# A nanobody against a HicB-like antitoxin domain

The surface covered by the nanobody (VHH) spanned the strands, neighbouring loops and a helical flank of its target, the HicB-like antitoxin of toxin-antitoxin system domain-containing protein from Nitrososphaera viennensis. Acidic residues lay along this surface among small polar and hydrophobic side chains. All structures and binding outcomes here came from computation, not experiment.

Target sequence: MALYNFTIKIEYEDGWYSVQCAELPGAVSQGKTLDEAMANIKEAIEGYIEAFPQEFQKVRSKVQVKNKVLEQKTVIEISSA

Starting nanobody: QVQLQESGGGLVQPGGSLRLSCAASGRISSSTLISWFRQAPGKEREFVAVALRTSGGGFYADSVQGRFTVSRDDAKNTVYLQMNSLKPEDTAVYYCAIRKGPLIISGDYYWGQGTQVTVSS

Computed backbone of the complex, before any changes:
Amino acid sequence: MALYNFTIKIEYEDGWYSVQCAELPGAVSQGKTLDEAMANIKEAIEGYIEAFPQEFQKVRSKVQVKNKVLEQKTVIEISSA
Amino acid sequence: QVQLQESGGGLVQPGGSLRLSCAASGRISSSTLISWFRQAPGKEREFVAVALRTSGGGFYADSVQGRFTVSRDDAKNTVYLQMNSLKPEDTAVYYCAIRKGPLIISGDYYWGQGTQVTVSS
């Protein structure tokens, strides 16, 4: 069992969050909320790797988590009052 | 079931242009994205572009960025790929595709039959 840390490009326009995996550019999705878009891109990456396993192998060592400590930035949406 | 049909392929000189169409039939979810892939002889299928639901929006492979433009006509369930400044390296069978079900993990796509694009002097 191994962990992989993918980079997600996120754009917001016209009421849509559009998301793309930078390392696997064919893994793309959209959602009306950020949470939906992020769930959708995770599923898209998993399906893409099954469909294109050789493309994944080309980036595998770059994205494989190797350290005991992983720093990760996250994006959350907070409603202002 | 979804059926996809590509059209618009052909023979073109380097530097030329072609416009491909992908017509979808059957029921597709409003959340479904239609992507373009291509396969050159002896190579795996590779991502080319995807038309986003935003006005004029698309994601592109690096090799075609700035030369290809996607668009969609939702009334016709059709996606277009405008290919400009074509190079011999763009020679391939072009497929449109949609990924099966976002709520069920699936490695499969619905694929069209493909349309041949040949860029040759």
């Amino acid at each position: 069992m191994a962990l992989y840390n993918f980079t997600i490009k996120i754009e917001y326009e016209d009421g849509w969050y559009s998301v793309q995996c930078a390392e696997l550019p064919g893994a793309v999705s959209q959602g009306k909320t950020l949470d939906e878009a992020m769930a959708n891109i995770k599923e898209a990456i998993e399906g893409y790797i099954e469909a294109f396993p050789q493309e994944f192998q080309k980036v595998r060592s770059k994205v494989q988590v190797k350290n005991k400590v992983l720093e990760q930035k996250t994006v959350i949406e907070i409603s202002s009052a | 079931q979804v059926q996809l049909q590509e059209s618009g392929g052909g023979l073109v000189q380097p530097g030329g242009s072609l416009r491909l169409s992908c017509a979808a039939s059957g029921r597709i979810s409003s959340s479904t994205l239609i992507s373009w892939f291509r396969q050159a002889p002896g190579k795996e299928r590779e991502f080319v572009a995807v038309a986003l639901r935003t006005s004029g929006g698309g994601f592109y492979a690096d090799s075609v960025q700035g030369r290809f433009t996607v668009s969609r006509d939702d009334a016709k369930n059709t996606v277009y790929l405008q290919m400009n400044s074509l190079k011999p390296e763009d020679t391939a069978v072009y497929y449109c595709a949609i990924r099966k079900g976002p709520l069920i993990i699936s490695g499969d796509y619905y694929w069209g039959q493909g349309t041949q694009v040949t860029v040759s002097s």

Numbering is sequential along each chain, not by an antibody scheme. Every mutation was in the binder, and each variant was compared with the template, the best design up to that point.

## 1. Gly101Ile + Ile104Gly

In CDR3, Gly101 had no steady partner and Ile104 only grazed target Glu43. The pair was predicted to be beneficial and became the template. Neither new residue made a lasting contact, so the interface did not explain the gain. A change in the loop's preferred shape was one possibility.

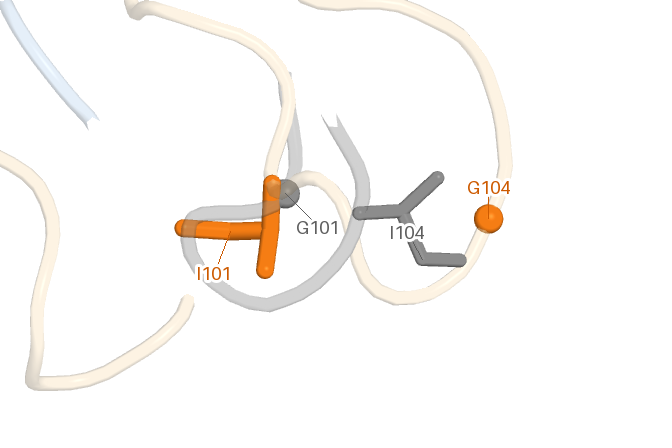
Gly101Ile + Ile104Gly, with the old binder laid onto the new pose and no target residue near enough to draw; close-ups show old side chains gray, new ones orange and target residues blue. Each close-up shows one of several predicted models, with close polar atoms joined by dashes; the description keeps to bonds found in a majority of the models.

## 2. Leu52Phe + Gly107Asp

Leu52 in CDR2 rested against target Ser18 and Gln30, while the backbone of Gly107 in CDR3 hydrogen-bonded to target Glu50. Predicted affinity decreased. Phe52 kept only Ser18, and neighbouring CDR2 contacts were lost. Asp107 lay against target Gly47 and Glu50, bringing two negative charges together. Repulsion, the bulkier ring or both could have been responsible.

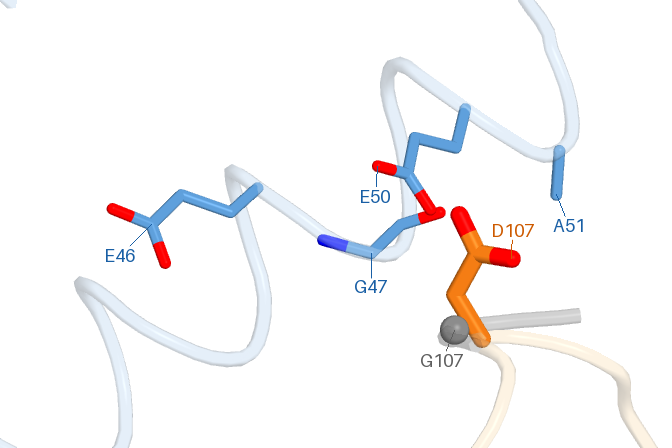
Gly107Asp with target Glu46, Gly47, Glu50 and Ala51.

## 3. Gly104Ile + Tyr109Arg

Gly104 had no stable contact, whereas Tyr109 in CDR3 leaned on target Ala51 and Phe52. This variant scored far below the template, and no reliable binding pose emerged. Since the starting design had accommodated Ile104, the likelier cause was replacing an aromatic ring with a charged chain at a hydrophobic patch.

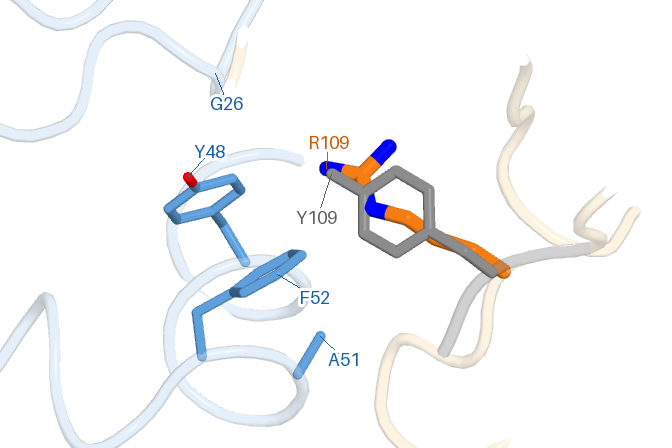
Tyr109Arg with target Gly26, Tyr48, Ala51 and Phe52.

## 4. Leu52Tyr + Ser106Asn

Leu52 contacted target Ser18 and Gln30, and Ser106 in CDR3 brushed target Glu50. The combination was predicted to impair binding. Tyr52 hydrogen-bonded to target Glu11 but left Gln30, while Asn106 stayed marginal. Binder Thr54, Ser55 and Gly107 lost interactions with target Glu13, Asp14 and Glu50, respectively, which may have outweighed the new bond.

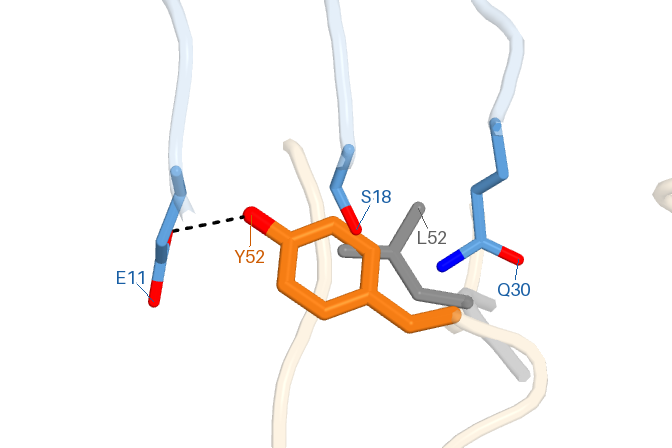
Leu52Tyr with target Glu11, Ser18 and Gln30.

## 5. Ser106Gly

Ser106 had only a glancing contact with target Glu50. Its replacement was predicted to be neutral, and the template was kept. Gly106 had no steady partner, suggesting that the serine side chain had contributed little.

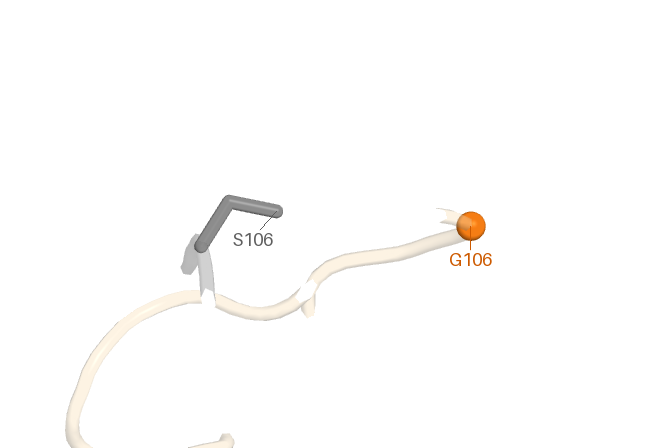
Ser106Gly, with the old binder laid onto the new pose and no target residue near enough to draw.

## 6. Gly107Gln + Asp108Asn

Gly107 made a backbone hydrogen bond to target Glu50, and neighbouring Asp108 had no lasting contact. Predicted affinity increased, and both mutations were carried forward. Gln107 had no steady partner, but Asn108 now hydrogen-bonded to Glu50, and binder Leu103 settled against target Glu43, Glu46 and Gly47. Exchanging a carboxylate for an amide that can donate hydrogen bonds plausibly let CDR3 approach the acidic helix, although neither mutation was tested alone.

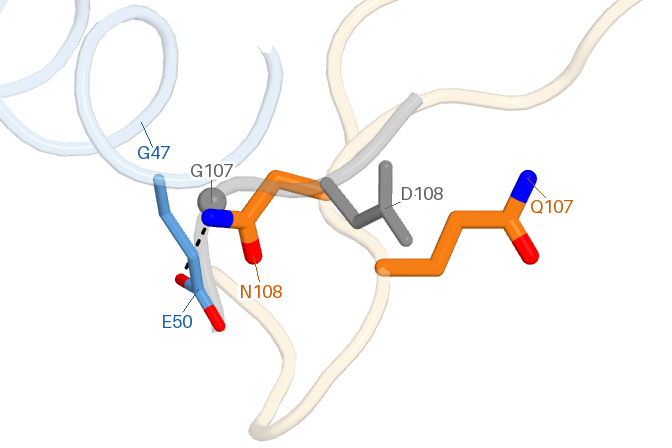
Gly107Gln + Asp108Asn with target Gly47 and Glu50, the old binder laid onto the new pose.

## 7. Phe59Ala + Ile105Phe

Phe59 in CDR2 covered target Ser18, Val19, Gln20 and Val28, while Ile105 in CDR3 skimmed target Glu50. Together the mutations were predicted to be deleterious. Ala59 scarcely reached Gln20 and Val28, and Phe105 found no partner. Uncovering the strand surface was the more probable cost, as a methyl group cannot replace a broad ring.

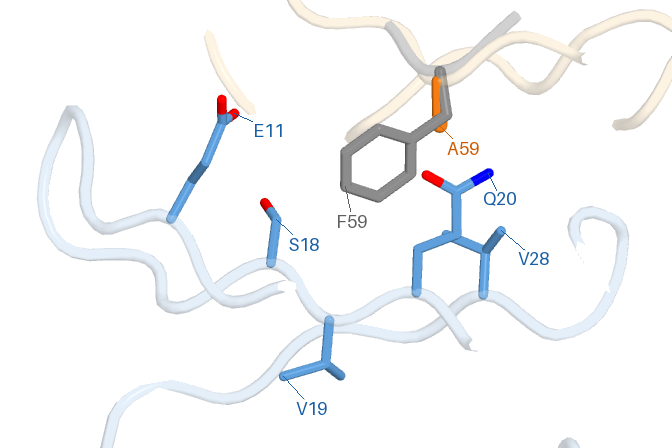
Phe59Ala with target Glu11, Ser18, Val19, Gln20 and Val28.

## 8. Ile105Leu + Ser106Gly

Both original residues lay at the fringe of target Glu50. The variant scored level with the template and was not adopted. Leu105 remained peripheral, and the backbone of Gly106 hydrogen-bonded to Glu50. Such an exposed bond may have done little more than replace one to water.

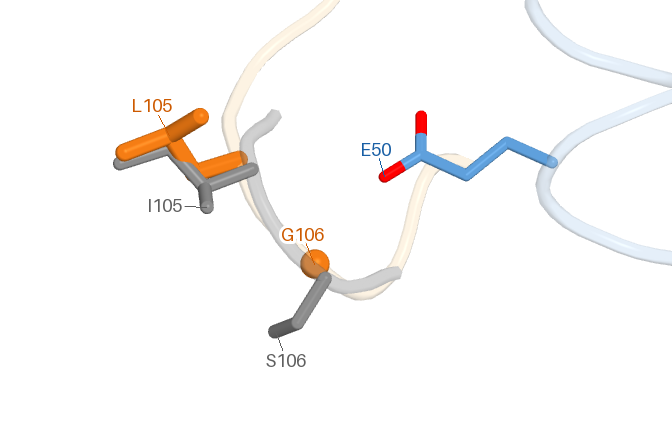
Ile105Leu + Ser106Gly with target Glu50.

## 9. Gly57Arg + Ser106Gly

Gly57 in CDR2 had no regular partner, and Ser106 lightly touched target Glu50. Predicted affinity was essentially unchanged, so the template stood. Arg57 formed salt bridges with target Glu11 and Glu13, while Gly106 made no steady contact. However, binder Thr54 left target Trp16, and binder Ser55 lost its backbone bond to target Asp14. These losses may have cancelled the benefit of pairing charges.

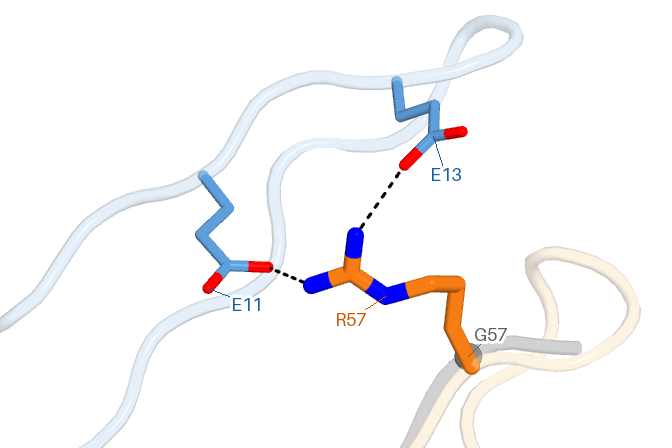
Gly57Arg with target Glu11 and Glu13.

## 10. Ser35Glu

Ser35 in CDR1 only just reached target Val28. The mutation was predicted to improve binding and entered the template. Glu35 packed against Val28, and binder Gln107 gained a backbone hydrogen bond to target Glu50. With no salt bridge to the target apparent, the benefit probably came from the reach of the longer side chain, whose methylene groups could meet the valine.

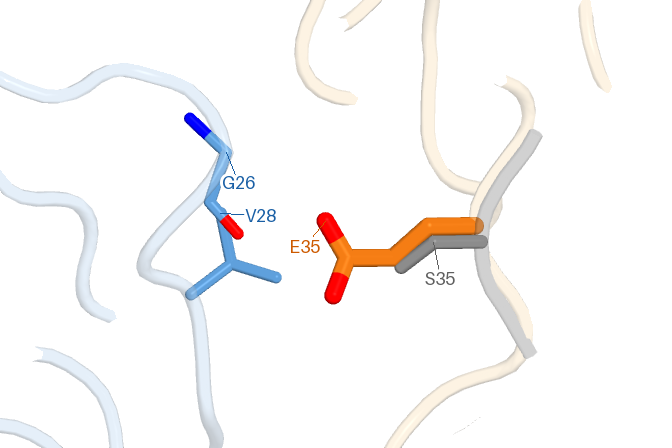
Ser35Glu with target Gly26 and Val28.

## 11. Pro102Ser + Asn108Phe

Pro102 in CDR3 grazed target Glu43, and Asn108 hydrogen-bonded to target Glu50. The variant scored below the template. Neither replacement held a contact, and the other loops shifted: binder Ser31 gained interactions with target Trp16 and Gln30, while binder Leu52 and Arg53 lost theirs with Gln30. Phenylalanine could not replace the amide's hydrogen bond, and removing proline may also have loosened CDR3.

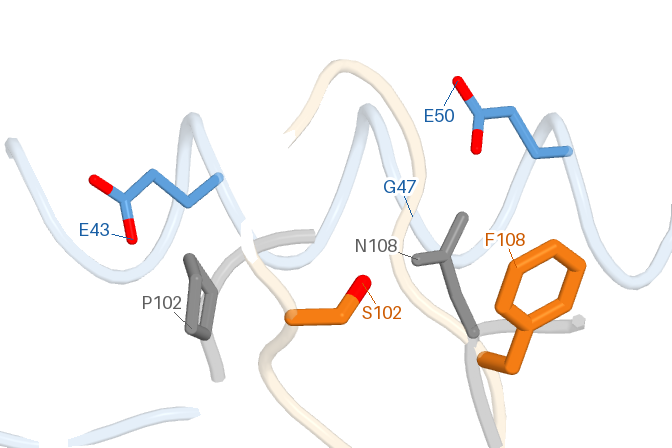
Pro102Ser + Asn108Phe with target Glu43, Gly47 and Glu50.

## 12. Tyr109Gln

Tyr109 nestled against target Tyr48, Ala51 and Phe52. Predicted affinity decreased sharply. Gln109 retained only a faint contact with Phe52, and the pose shifted, drawing binder Leu33 off target Ser29 and Gln30. This single mutation suggested that the ring anchored the binder on the hydrophobic patch, consistent with the arginine result in variant 3.

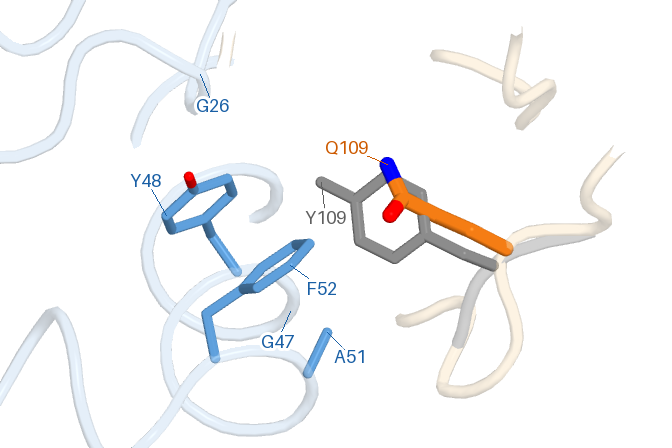
Tyr109Gln with target Gly26, Gly47, Tyr48, Ala51 and Phe52.

## 13. Ile101Asn + Leu103Tyr

Ile101 brushed target Glu43, while Leu103 lay along target Glu43, Glu46 and Gly47. This pair was predicted to be deleterious. Neither new residue engaged the target, and binder Asn108 lost its bond to target Glu50. Leucine may have suited the shallow surface at Gly47 better than tyrosine, though the change at 101 could also have unsettled the loop.

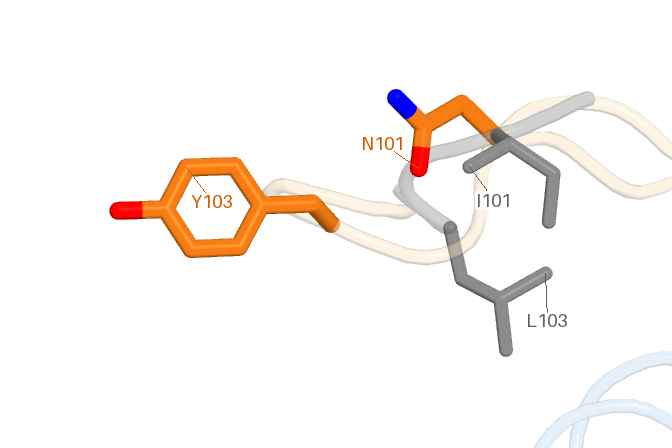
Ile101Asn + Leu103Tyr, with the old binder laid onto the new pose and no target residue near enough to draw.

## 14. Leu52Tyr

Leu52 still sat against target Ser18 and Gln30. On its own, the mutation was predicted to impair binding severely. Tyr52 again hydrogen-bonded to target Glu11, but binder Arg53, Thr54 and Ser55 lost contacts with target Gln30, Glu13 and Asp14, respectively. As in variants 2 and 4, a ring here appeared to displace the rest of CDR2.

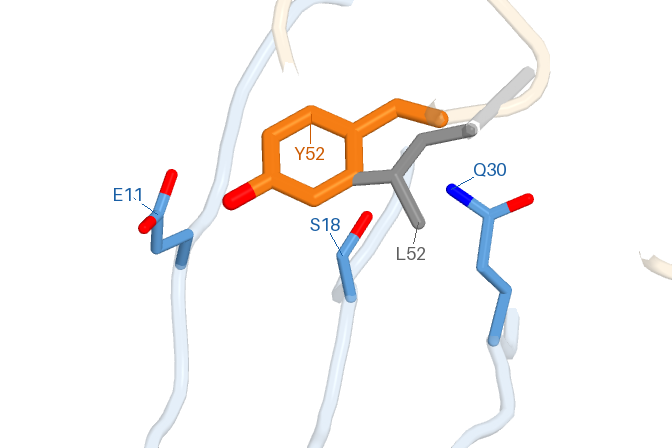
Leu52Tyr with target Glu11, Ser18 and Gln30.

## 15. Leu33Asn + Val50Thr

Leu33 in CDR1 covered target Ser29 and Gln30, and Val50 in CDR2 met target Val28. The variant scored far below the template. Asn33 only skimmed Val28 and Ser29, Thr50 stayed on Val28, and CDR2 lost contacts with target Gln30 and Asp14. Burying polar groups where aliphatic ones had fitted was a likely penalty, but the two effects could not be separated.

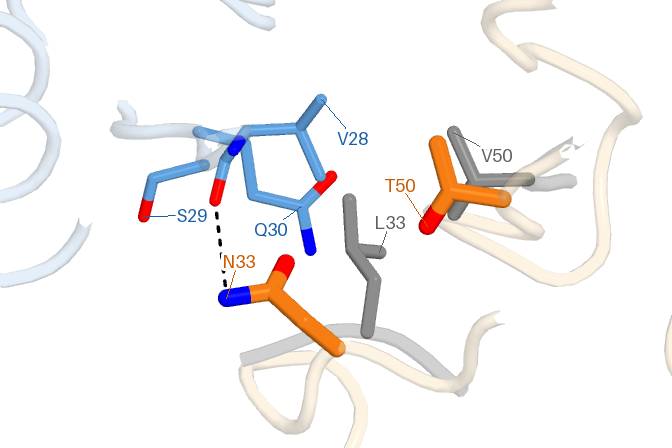
Leu33Asn + Val50Thr with target Val28, Ser29 and Gln30.

## 16. Glu35Tyr + Leu103Asn

Glu35 rested on target Val28, and Leu103 on target Glu43, Glu46 and Gly47. A large decrease in affinity was predicted. Tyr35 hydrogen-bonded to the Val28 backbone, Asn103 left the helix, and binder Leu52 lost target Ser18 and Gln30. Crowding at 35, lost hydrophobic packing at 103, or both may have disturbed the fit.

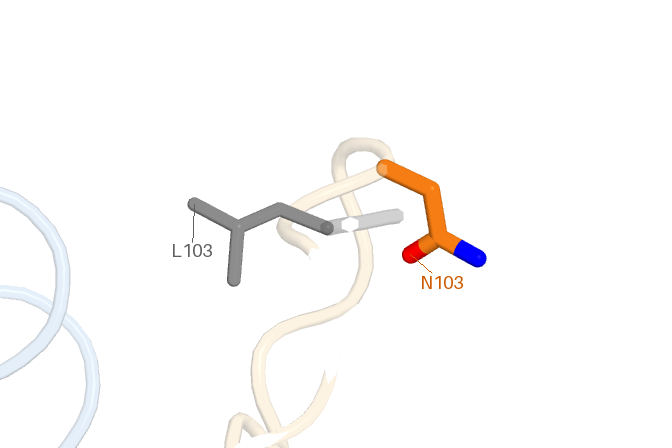
Leu103Asn, with the old binder laid onto the new pose and no target residue near enough to draw.

## 17. Glu35Asp + Ser55Arg

Glu35 contacted target Val28, and the backbone of Ser55 in CDR2 bonded to target Asp14. The mutations were predicted to be strongly deleterious. Arg55 preserved the backbone bond, but Asp35 no longer reached Val28, and CDR3 lost contacts with target Glu46, Gly47 and Glu50. Aspartate kept the charge while losing a methylene, which pointed to length as important at 35, although Arg55 may have contributed.

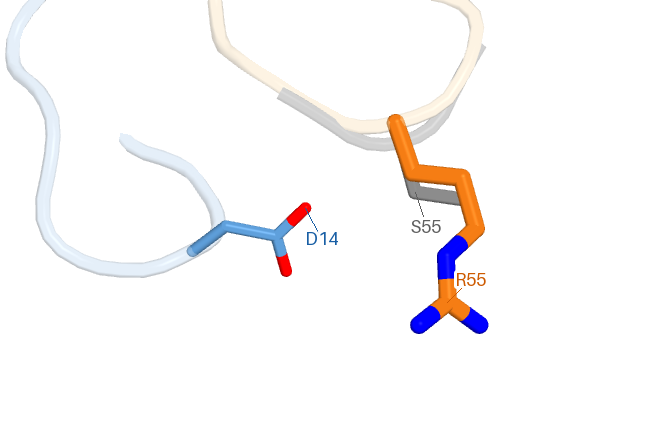
Ser55Arg with target Asp14.

## 18. Gln107Tyr

Gln107 hydrogen-bonded through its backbone to target Glu50. The variant scored below the template. Tyr107 kept that bond and spread over target Glu43, Glu46 and Gly47, yet binder Arg53 lost its backbone bond to target Gln30, and binder Thr54 left target Glu13 and Asp14. Extra packing on the helix seemed to come at the expense of CDR2 on the strands.

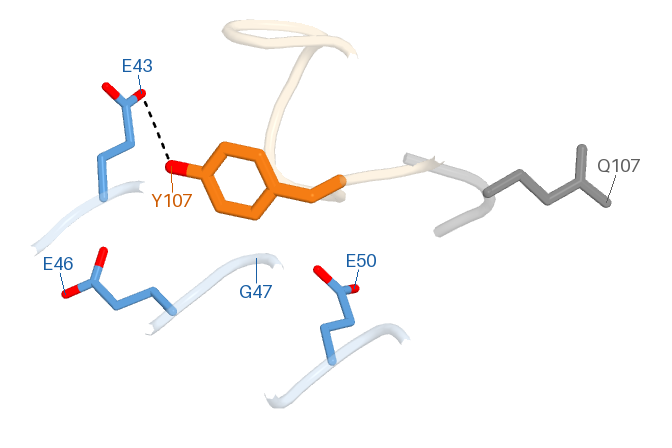
Gln107Tyr with target Glu43, Glu46, Gly47 and Glu50, the old binder laid onto the new pose.

## What the target wanted from a binder

The best design was variant 10, carrying Ser35Glu + Gly101Ile + Ile104Gly + Gly107Gln + Asp108Asn. It scored far above the starting nanobody, and its interface was predicted with confidence.

Final sequence: QVQLQESGGGLVQPGGSLRLSCAASGRISSSTLIEWFRQAPGKEREFVAVALRTSGGGFYADSVQGRFTVSRDDAKNTVYLQMNSLKPEDTAVYYCAIRKIPLGISQNYYWGQGTQVTVSS

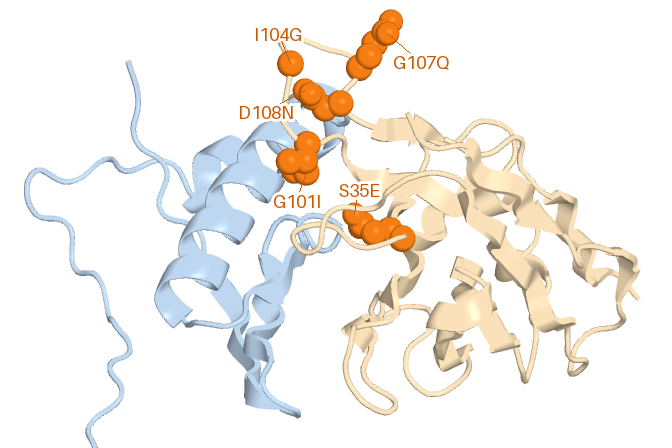
The final complex, with the target pale blue, the binder pale orange and side chains that differ from the start as orange spheres.

The predictions favored an aromatic ring at binder position 109, against target Tyr48, Ala51 and Phe52. Framework Phe37 and Trp111 shared that patch but were never varied. On the strands, the preferred binder had compact aliphatic residues at 33, 50 and 52, a broad ring at 59, and a glutamate at 35 long enough to reach target Val28. Along the acidic helix, it had leucine at 103 and neutral amides at 107 and 108, bonded to target Glu50 through backbone and side chain, respectively. Of these preferences, only those at 35, 52, 107 and 109 were supported by single mutations.

The predictions disfavored rings at 52, tyrosine at 107, glutamine or arginine at 109 and, on the evidence of paired mutations, polar replacements for the packing leucines or a negative charge beside target Glu50. Positions 105 and 106 appeared tolerant of modest changes. New hydrogen bonds, salt bridges and packing brought no predicted gain when they cost CDR2 its existing hold on target Glu13, Asp14, Trp16 or Gln30.